# A minibinder on the loops of a Chitinophaga phospholipid-binding protein

A surface made mostly of loops presents a mixed chemical problem: exposed backbone groups, charged side chains and small nonpolar patches lie side by side. This site, on a PBP-family phospholipid-binding protein from Chitinophaga, was such a surface, and its partner was a helical minibinder of 93 residues.

Target: MLKLTDDIKKAESVLNVTSPAFGDRGEIPVKFTKDGLNVSPPLRIKRVPHGTACLAIIMDEMEAAENRRIHWLVWNIPLTHHINEHHIRDVQGMNDFGGISYAGPGAPKGLHHYHISVYALDQPLELAPGANYQELKQAMEGHVLGTGTLTGYYKSKLQ

Starting binder: LSPDQFQMLAQYYQMALVRQGVDAGLDSTPPFPDPDALDPDDPSAPPAERLYRRMMRLAAERLRKQGFDFGALSEEDRRRILEEAREMARSRQ

The two are predicted to dock like this:
Amino acid sequence: MLKLTDDIKKAESVLNVTSPAFGDRGEIPVKFTKDGLNVSPPLRIKRVPHGTACLAIIMDEMEAAENRRIHWLVWNIPLTHHINEHHIRDVQGMNDFGGISYAGPGAPKGLHHYHISVYALDQPLELAPGANYQELKQAMEGHVLGTGTLTGYYKSKLQ
Amino acid sequence: LSPDQFQMLAQYYQMALVRQGVDAGLDSTPPFPDPDALDPDDPSAPPAERLYRRMMRLAAERLRKQGFDFGALSEEDRRRILEEAREMARSRQ
């Protein structure tokens, strides 16, 4: 089975994804974790390709391929350069924690790395709320104009 | 209602609220949307409306596959779902 991250890496990396709350490869503030308010962090998005109709977000936990965990899936986000914290709007998918919402960094105890990838899509996806990561990846196939990734870490105290 | 069914229903209702223009500034309680009321292939409907209708039917199919019955929603559950959908519709980008 191909790693989904590897397939996504083949898309042109043209978007610049940052957060006003933490730097790339920096520590994710507790507010955006299960130890805090468990709300999505704010994002800033630049260098969006011409022809972009909407955006998608995939947040996963940086592990070996068989240990990948999906924390956040959003699609059909209207084109924007700002995504505010606690983003609960637009179409959201099934995370690996039993919900259709943002699930922040948490257990198990220890240092974990997280990727927040933003995808520029040439059209909205015909994909209903509650779709999982594989369904979203399939729906995006052939529609990705560009991607960008913000990486963070968090050292969880919870088991 | 399971937590994932609740969230899926909230997003379903939120899509209906946004379509009708019933977002953060309105206090009305619109009827719970009927997933079968509109034809997603109606050629007179704009592309965005056809996408909305198709997404509504796909969401309903997923819920029905999980055993959900739209006619069995309690008044309390409808109220909870509406509250969550309004919060989603009011969220800012």

All structures and effects on binding were computed, reflecting a prediction model's assessment of the interface rather than any measurement. Each design was made from the best so far, called the working design, and compared with it.

## The helices and their loop contacts

Initially, binder helix 1 lay against target Q92, I100 and P129. Helix 3 reached from target P124 to E135, while helix 4 and its tail met target I88, R89 and D90.

The binder replacements M15A+L58A ranked far lower, and the model could not place the binder with confidence. M15 had packed on target P129, whereas L58 only grazed target E126 and A128. Lost nonpolar bulk was a plausible cause, although neither replacement was tested alone.

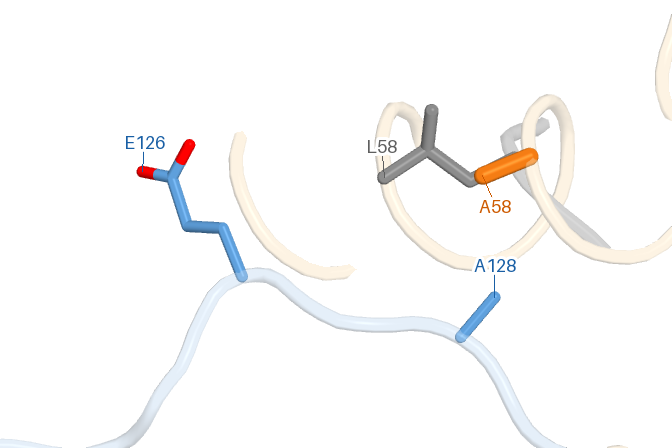
Binder L58A near target E126 and A128, with the old side chain gray, the new one orange and target residues blue. These views use one predicted model apiece and draw its polar contacts as dashes; the text follows the consensus of the predictions, so the two can differ.

E87D left the ranking about the same and was not kept. Both acids merely brushed target I88, suggesting that side-chain length mattered little here.

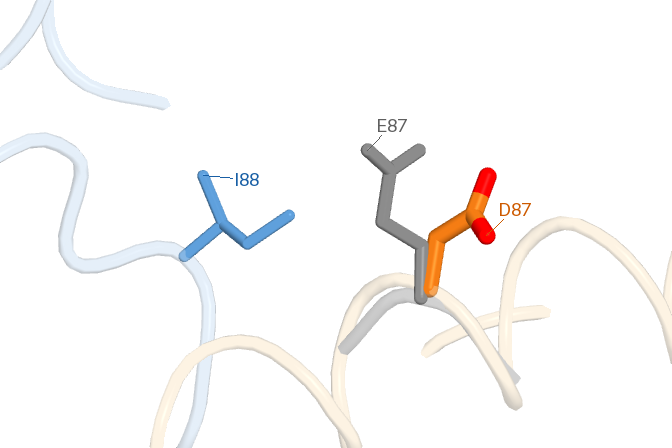
Binder E87D beside target I88.

D4Q+A89V was predicted to improve binding and became the working design. Binder D4 had hardly reached the target, but the longer, neutral Q4 packed on target M94 and hydrogen-bonded to the G98 backbone. Binder V89 lost alanine's backbone bond to target R89. Elsewhere, binder Q14 gained a bond to the target D90 backbone, and M55 added packing on target E126 and L127. The contacts pointed to Q4, without separating the two replacements.

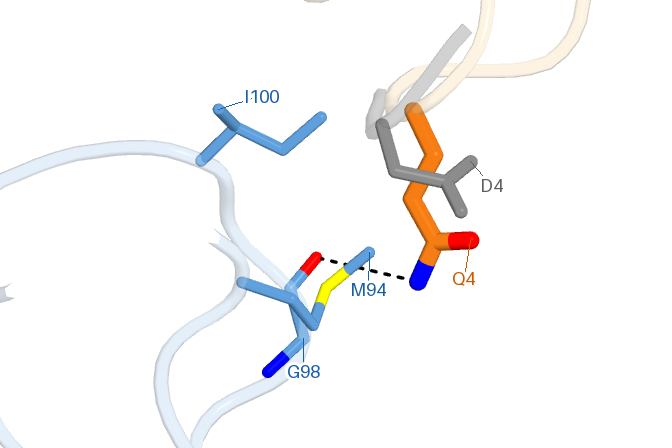
Binder D4Q with target M94, G98 and I100.

## Helix 4 and the loop around target R89

With Q7F+S91D, the binder was less likely to bind, by the model. Q7 had packed on target I100 and hydrogen-bonded to its backbone; phenylalanine, lacking a polar side-chain group, barely met that residue. Binder D91 gained packing and a backbone bond with target R89, and binder R92 formed a salt bridge with target D90, yet the pair was dropped.

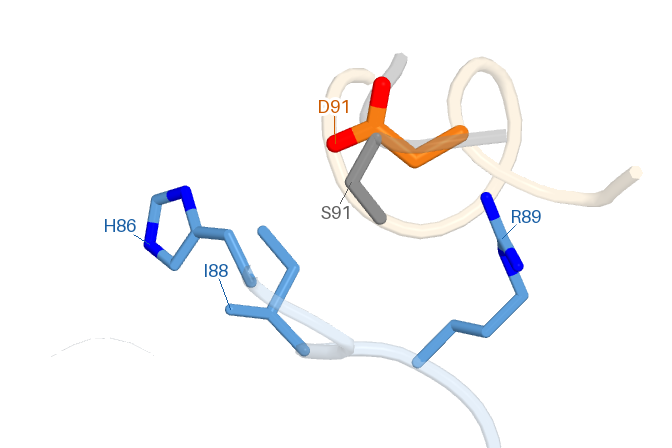
Binder S91D with target H86, I88 and R89.

Q14K+E84R ranked higher and was carried forward. Binder Q14 had bonded to the backbone of target D90, and K14 bonded instead to that of R89. Lysine's long, flexible chain may have suited the reach to this carbonyl. Binder R84 lightly touched target I88, where glutamate had made no lasting contact. Either replacement could have contributed.

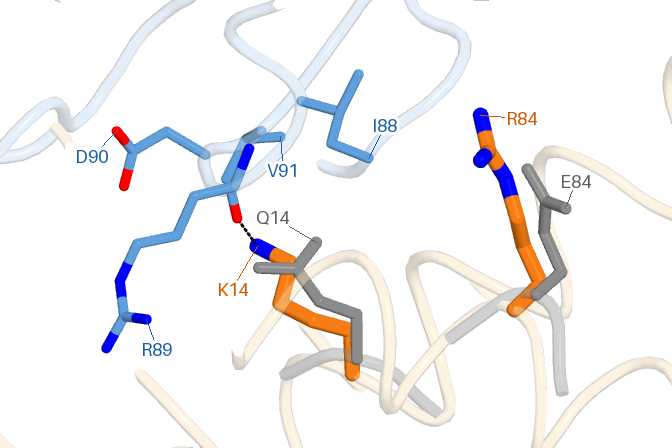
Binder Q14K+E84R with target I88, R89, D90 and V91.

Restoring alanine through V89A made binding more likely, by the model, and gave the next working design. By this stage valine also made the backbone bond to target R89, so that bond did not explain the gain. Binder V18 newly packed on target R89, perhaps because the smaller residue let the loop settle differently. The result also suggested that Q4 had supplied the earlier improvement.

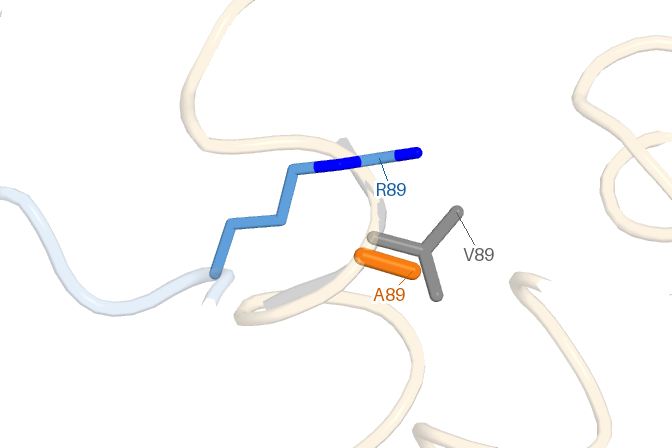
Binder V89A beside target R89.

S91D+R92A was predicted to impair binding and was set aside. Binder S91 had bonded to the target R89 backbone; D91 bonded to that of I88 instead. Binder R92 had packed on target R89, despite their like charges, and formed a salt bridge with D90. Alanine kept neither interaction, and binder K14 and V18 also stopped packing on target R89. Relieving a possible repulsion thus brought no net benefit in this pair.

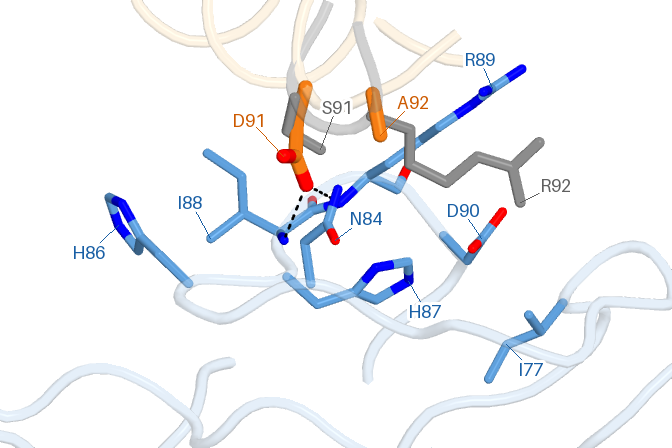
Binder S91D+R92A with target I77, N84 and H86 through D90.

R84L+S91D ranked lower and was not retained. Binder L84 lost arginine's light touch on target I88. D91 packed on target R89 but gave up serine's backbone bond to it and its packing on I88. Every design containing D91 had fallen behind, hinting that a small neutral hydroxyl suited this loop better, though aspartate was never tried alone.

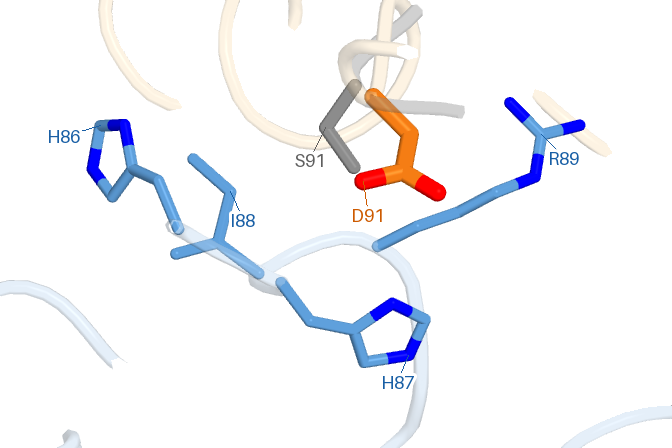
Binder S91D with target H86, H87, I88 and R89.

## The contact faces of helices 3 and 1

M55K made the binder far less likely to bind, by the model, and no reliable pose emerged. Methionine had packed on target V91, E126 and L127. Lysine has similar reach, but burying its charge against valine and leucine probably cost more than the nearby glutamate could repay.

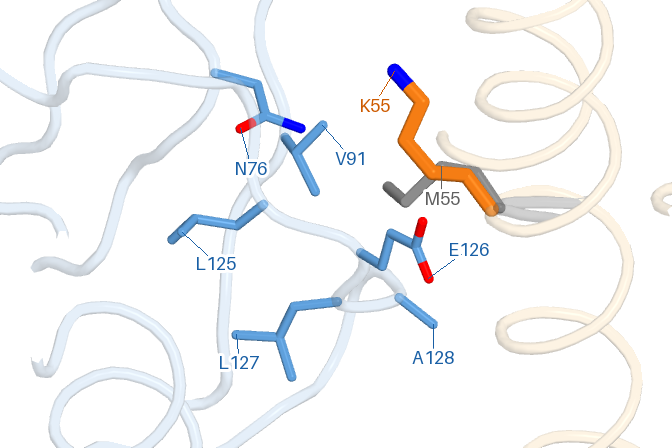
Binder M55K, laid onto the earlier design's pose, with target N76, V91 and L125 through A128.

A large predicted impairment of binding came with K14A. Lysine had packed on target R89 and bonded to its backbone, whereas alanine made no persistent contact. Binder V18 and A89 lost their hold on target R89 too, and S91 left target I88, although it gained a backbone bond to R89. The long side chain seemed to support a network beyond its own contacts.

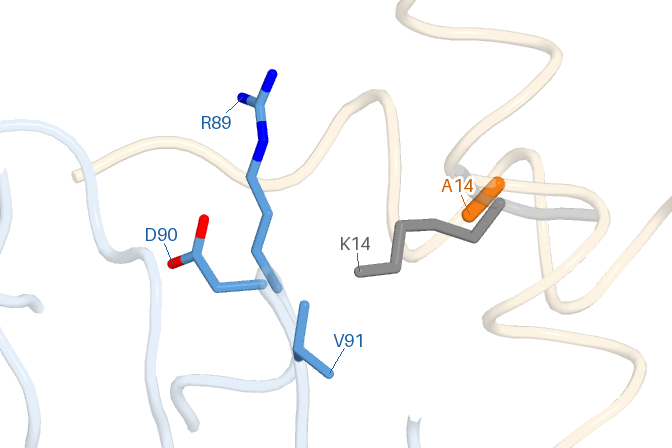
Binder K14A with target R89, D90 and V91.

Q11Y+V18Y ranked much lower. Binder Y11 kept glutamine's contacts with target Q92 and P129, adding packing on I100 and a bond to the D90 backbone. Y18 only skimmed target R89, on which valine had packed. The pose shifted, and binder Q4, Q7 and K14 lost their bonds to the backbones of target G98, I100 and R89. The added aromatic bulk apparently bought local contacts at the expense of the helix's overall fit.

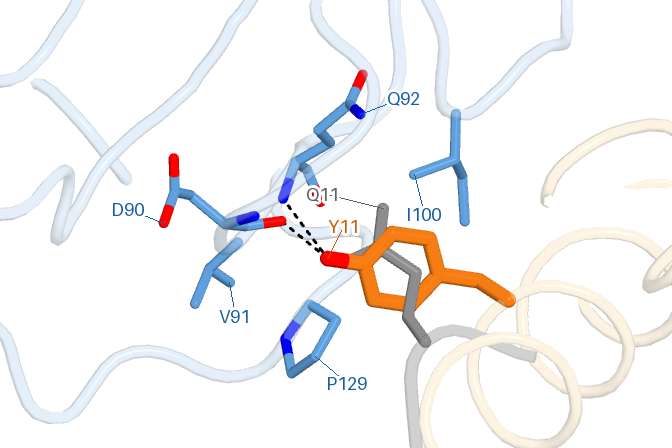
Binder Q11Y with target D90, V91, Q92, I100 and P129.

Q7L was predicted to impair binding severely. Leucine still packed on target I100 but could not reproduce glutamine's bond to its backbone. Binder Q4 also lost its bond to target G98, and R62 its packing on target A131. Together with the phenylalanine design, this implied that the amide mattered even beside a nonpolar target side chain.

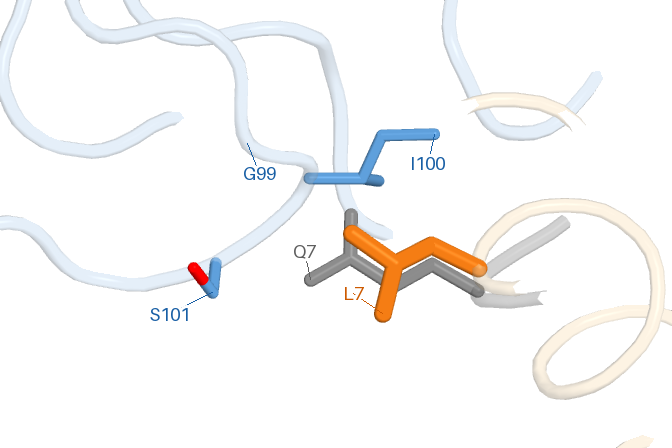
Binder Q7L with target G99, I100 and S101.

For K14Y, predicted binding was essentially unchanged, and the working design kept lysine. Tyrosine preserved packing on target R89, added packing on D90 and moved the hydrogen bond from the R89 backbone to that of D90. Binder Q11 gained a bond to the same D90 backbone, while V18 left target R89. Positive charge therefore looked dispensable if a long side chain could both pack and donate a hydrogen bond.

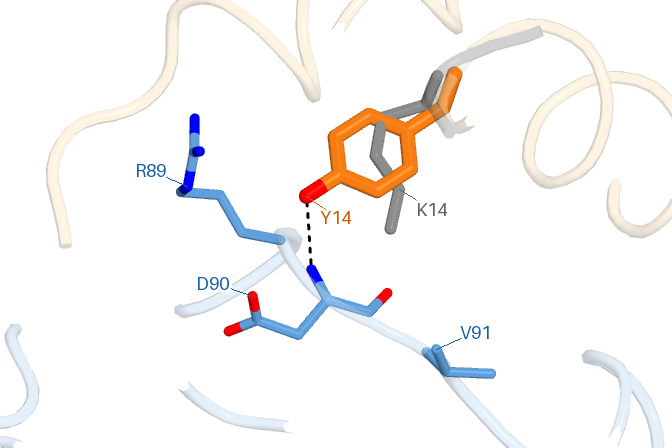
Binder K14Y with target R89, D90 and V91.

## Helix 3 beside target P124 and E126

L51D ranked far below the working design. Leucine had packed on target P124; aspartate lost that contact and brought a negative charge close to target E126. Binder M55 and L58 lost packing on target V91 and E126, respectively, as did K14 on target R89. Repulsion and lost nonpolar contact probably both contributed.

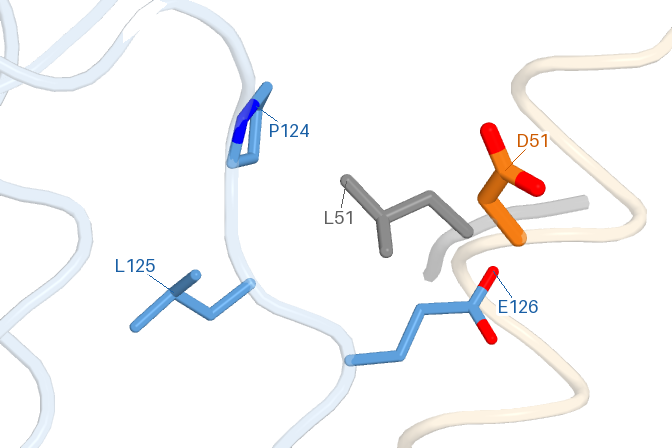
Binder L51D with target P124, L125 and E126.

K14Q+L51K was also much less likely to bind, by the model. Binder Q14 held neither of lysine's contacts with target R89, and K51 only grazed target P124 and E126, forming no salt bridge. Binder V18, R54 and M55 lost packing as well. The two effects could not be separated, but neither charge tried at position 51 had reproduced leucine's fit against the proline.

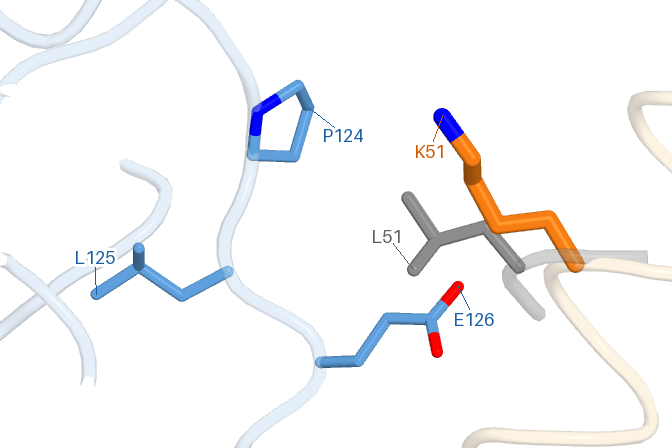
Binder L51K with target P124, L125 and E126.

## The assembled interface

The best design was the one obtained with V89A, which differed from the start by D4Q+Q14K+E84R. It ranked far higher than the starting binder, and its interface was predicted with confidence.

Final binder: LSPQQFQMLAQYYKMALVRQGVDAGLDSTPPFPDPDALDPDDPSAPPAERLYRRMMRLAAERLRKQGFDFGALSEEDRRRILERAREMARSRQ

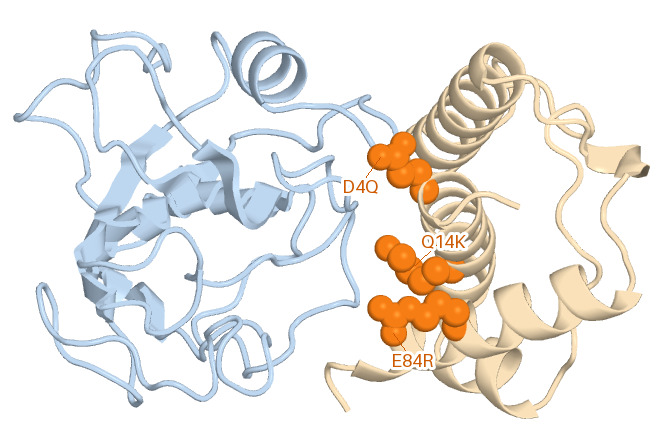
The final complex, with the target pale blue, the binder pale orange and side chains that differ from the start shown as orange spheres.

The predictions favored a binder that combined packing with hydrogen bonds to the target's loop backbone. On helix 1, this meant glutamines at 4, 7 and 11, meeting target G98, I100 and Q92, and a long hydrogen-bond donor at 14, either lysine or tyrosine, beside target R89. On helix 3, they favored nonpolar L51 against target P124 and M55 against target V91 and L127. Binder R54 and R62 supplied salt bridges to target E126 and E135, but were never varied. Near the binder's end, alanine was preferred to valine at 89, while position 87 accepted either acid.

The model disfavored charge at binder positions 51 and 55, a purely nonpolar side chain at 7 and alanine at 14. Evidence from paired replacements also argued against aspartate at 91, removing R92, trimming M15 and L58 together, or placing tyrosines at both 11 and 18.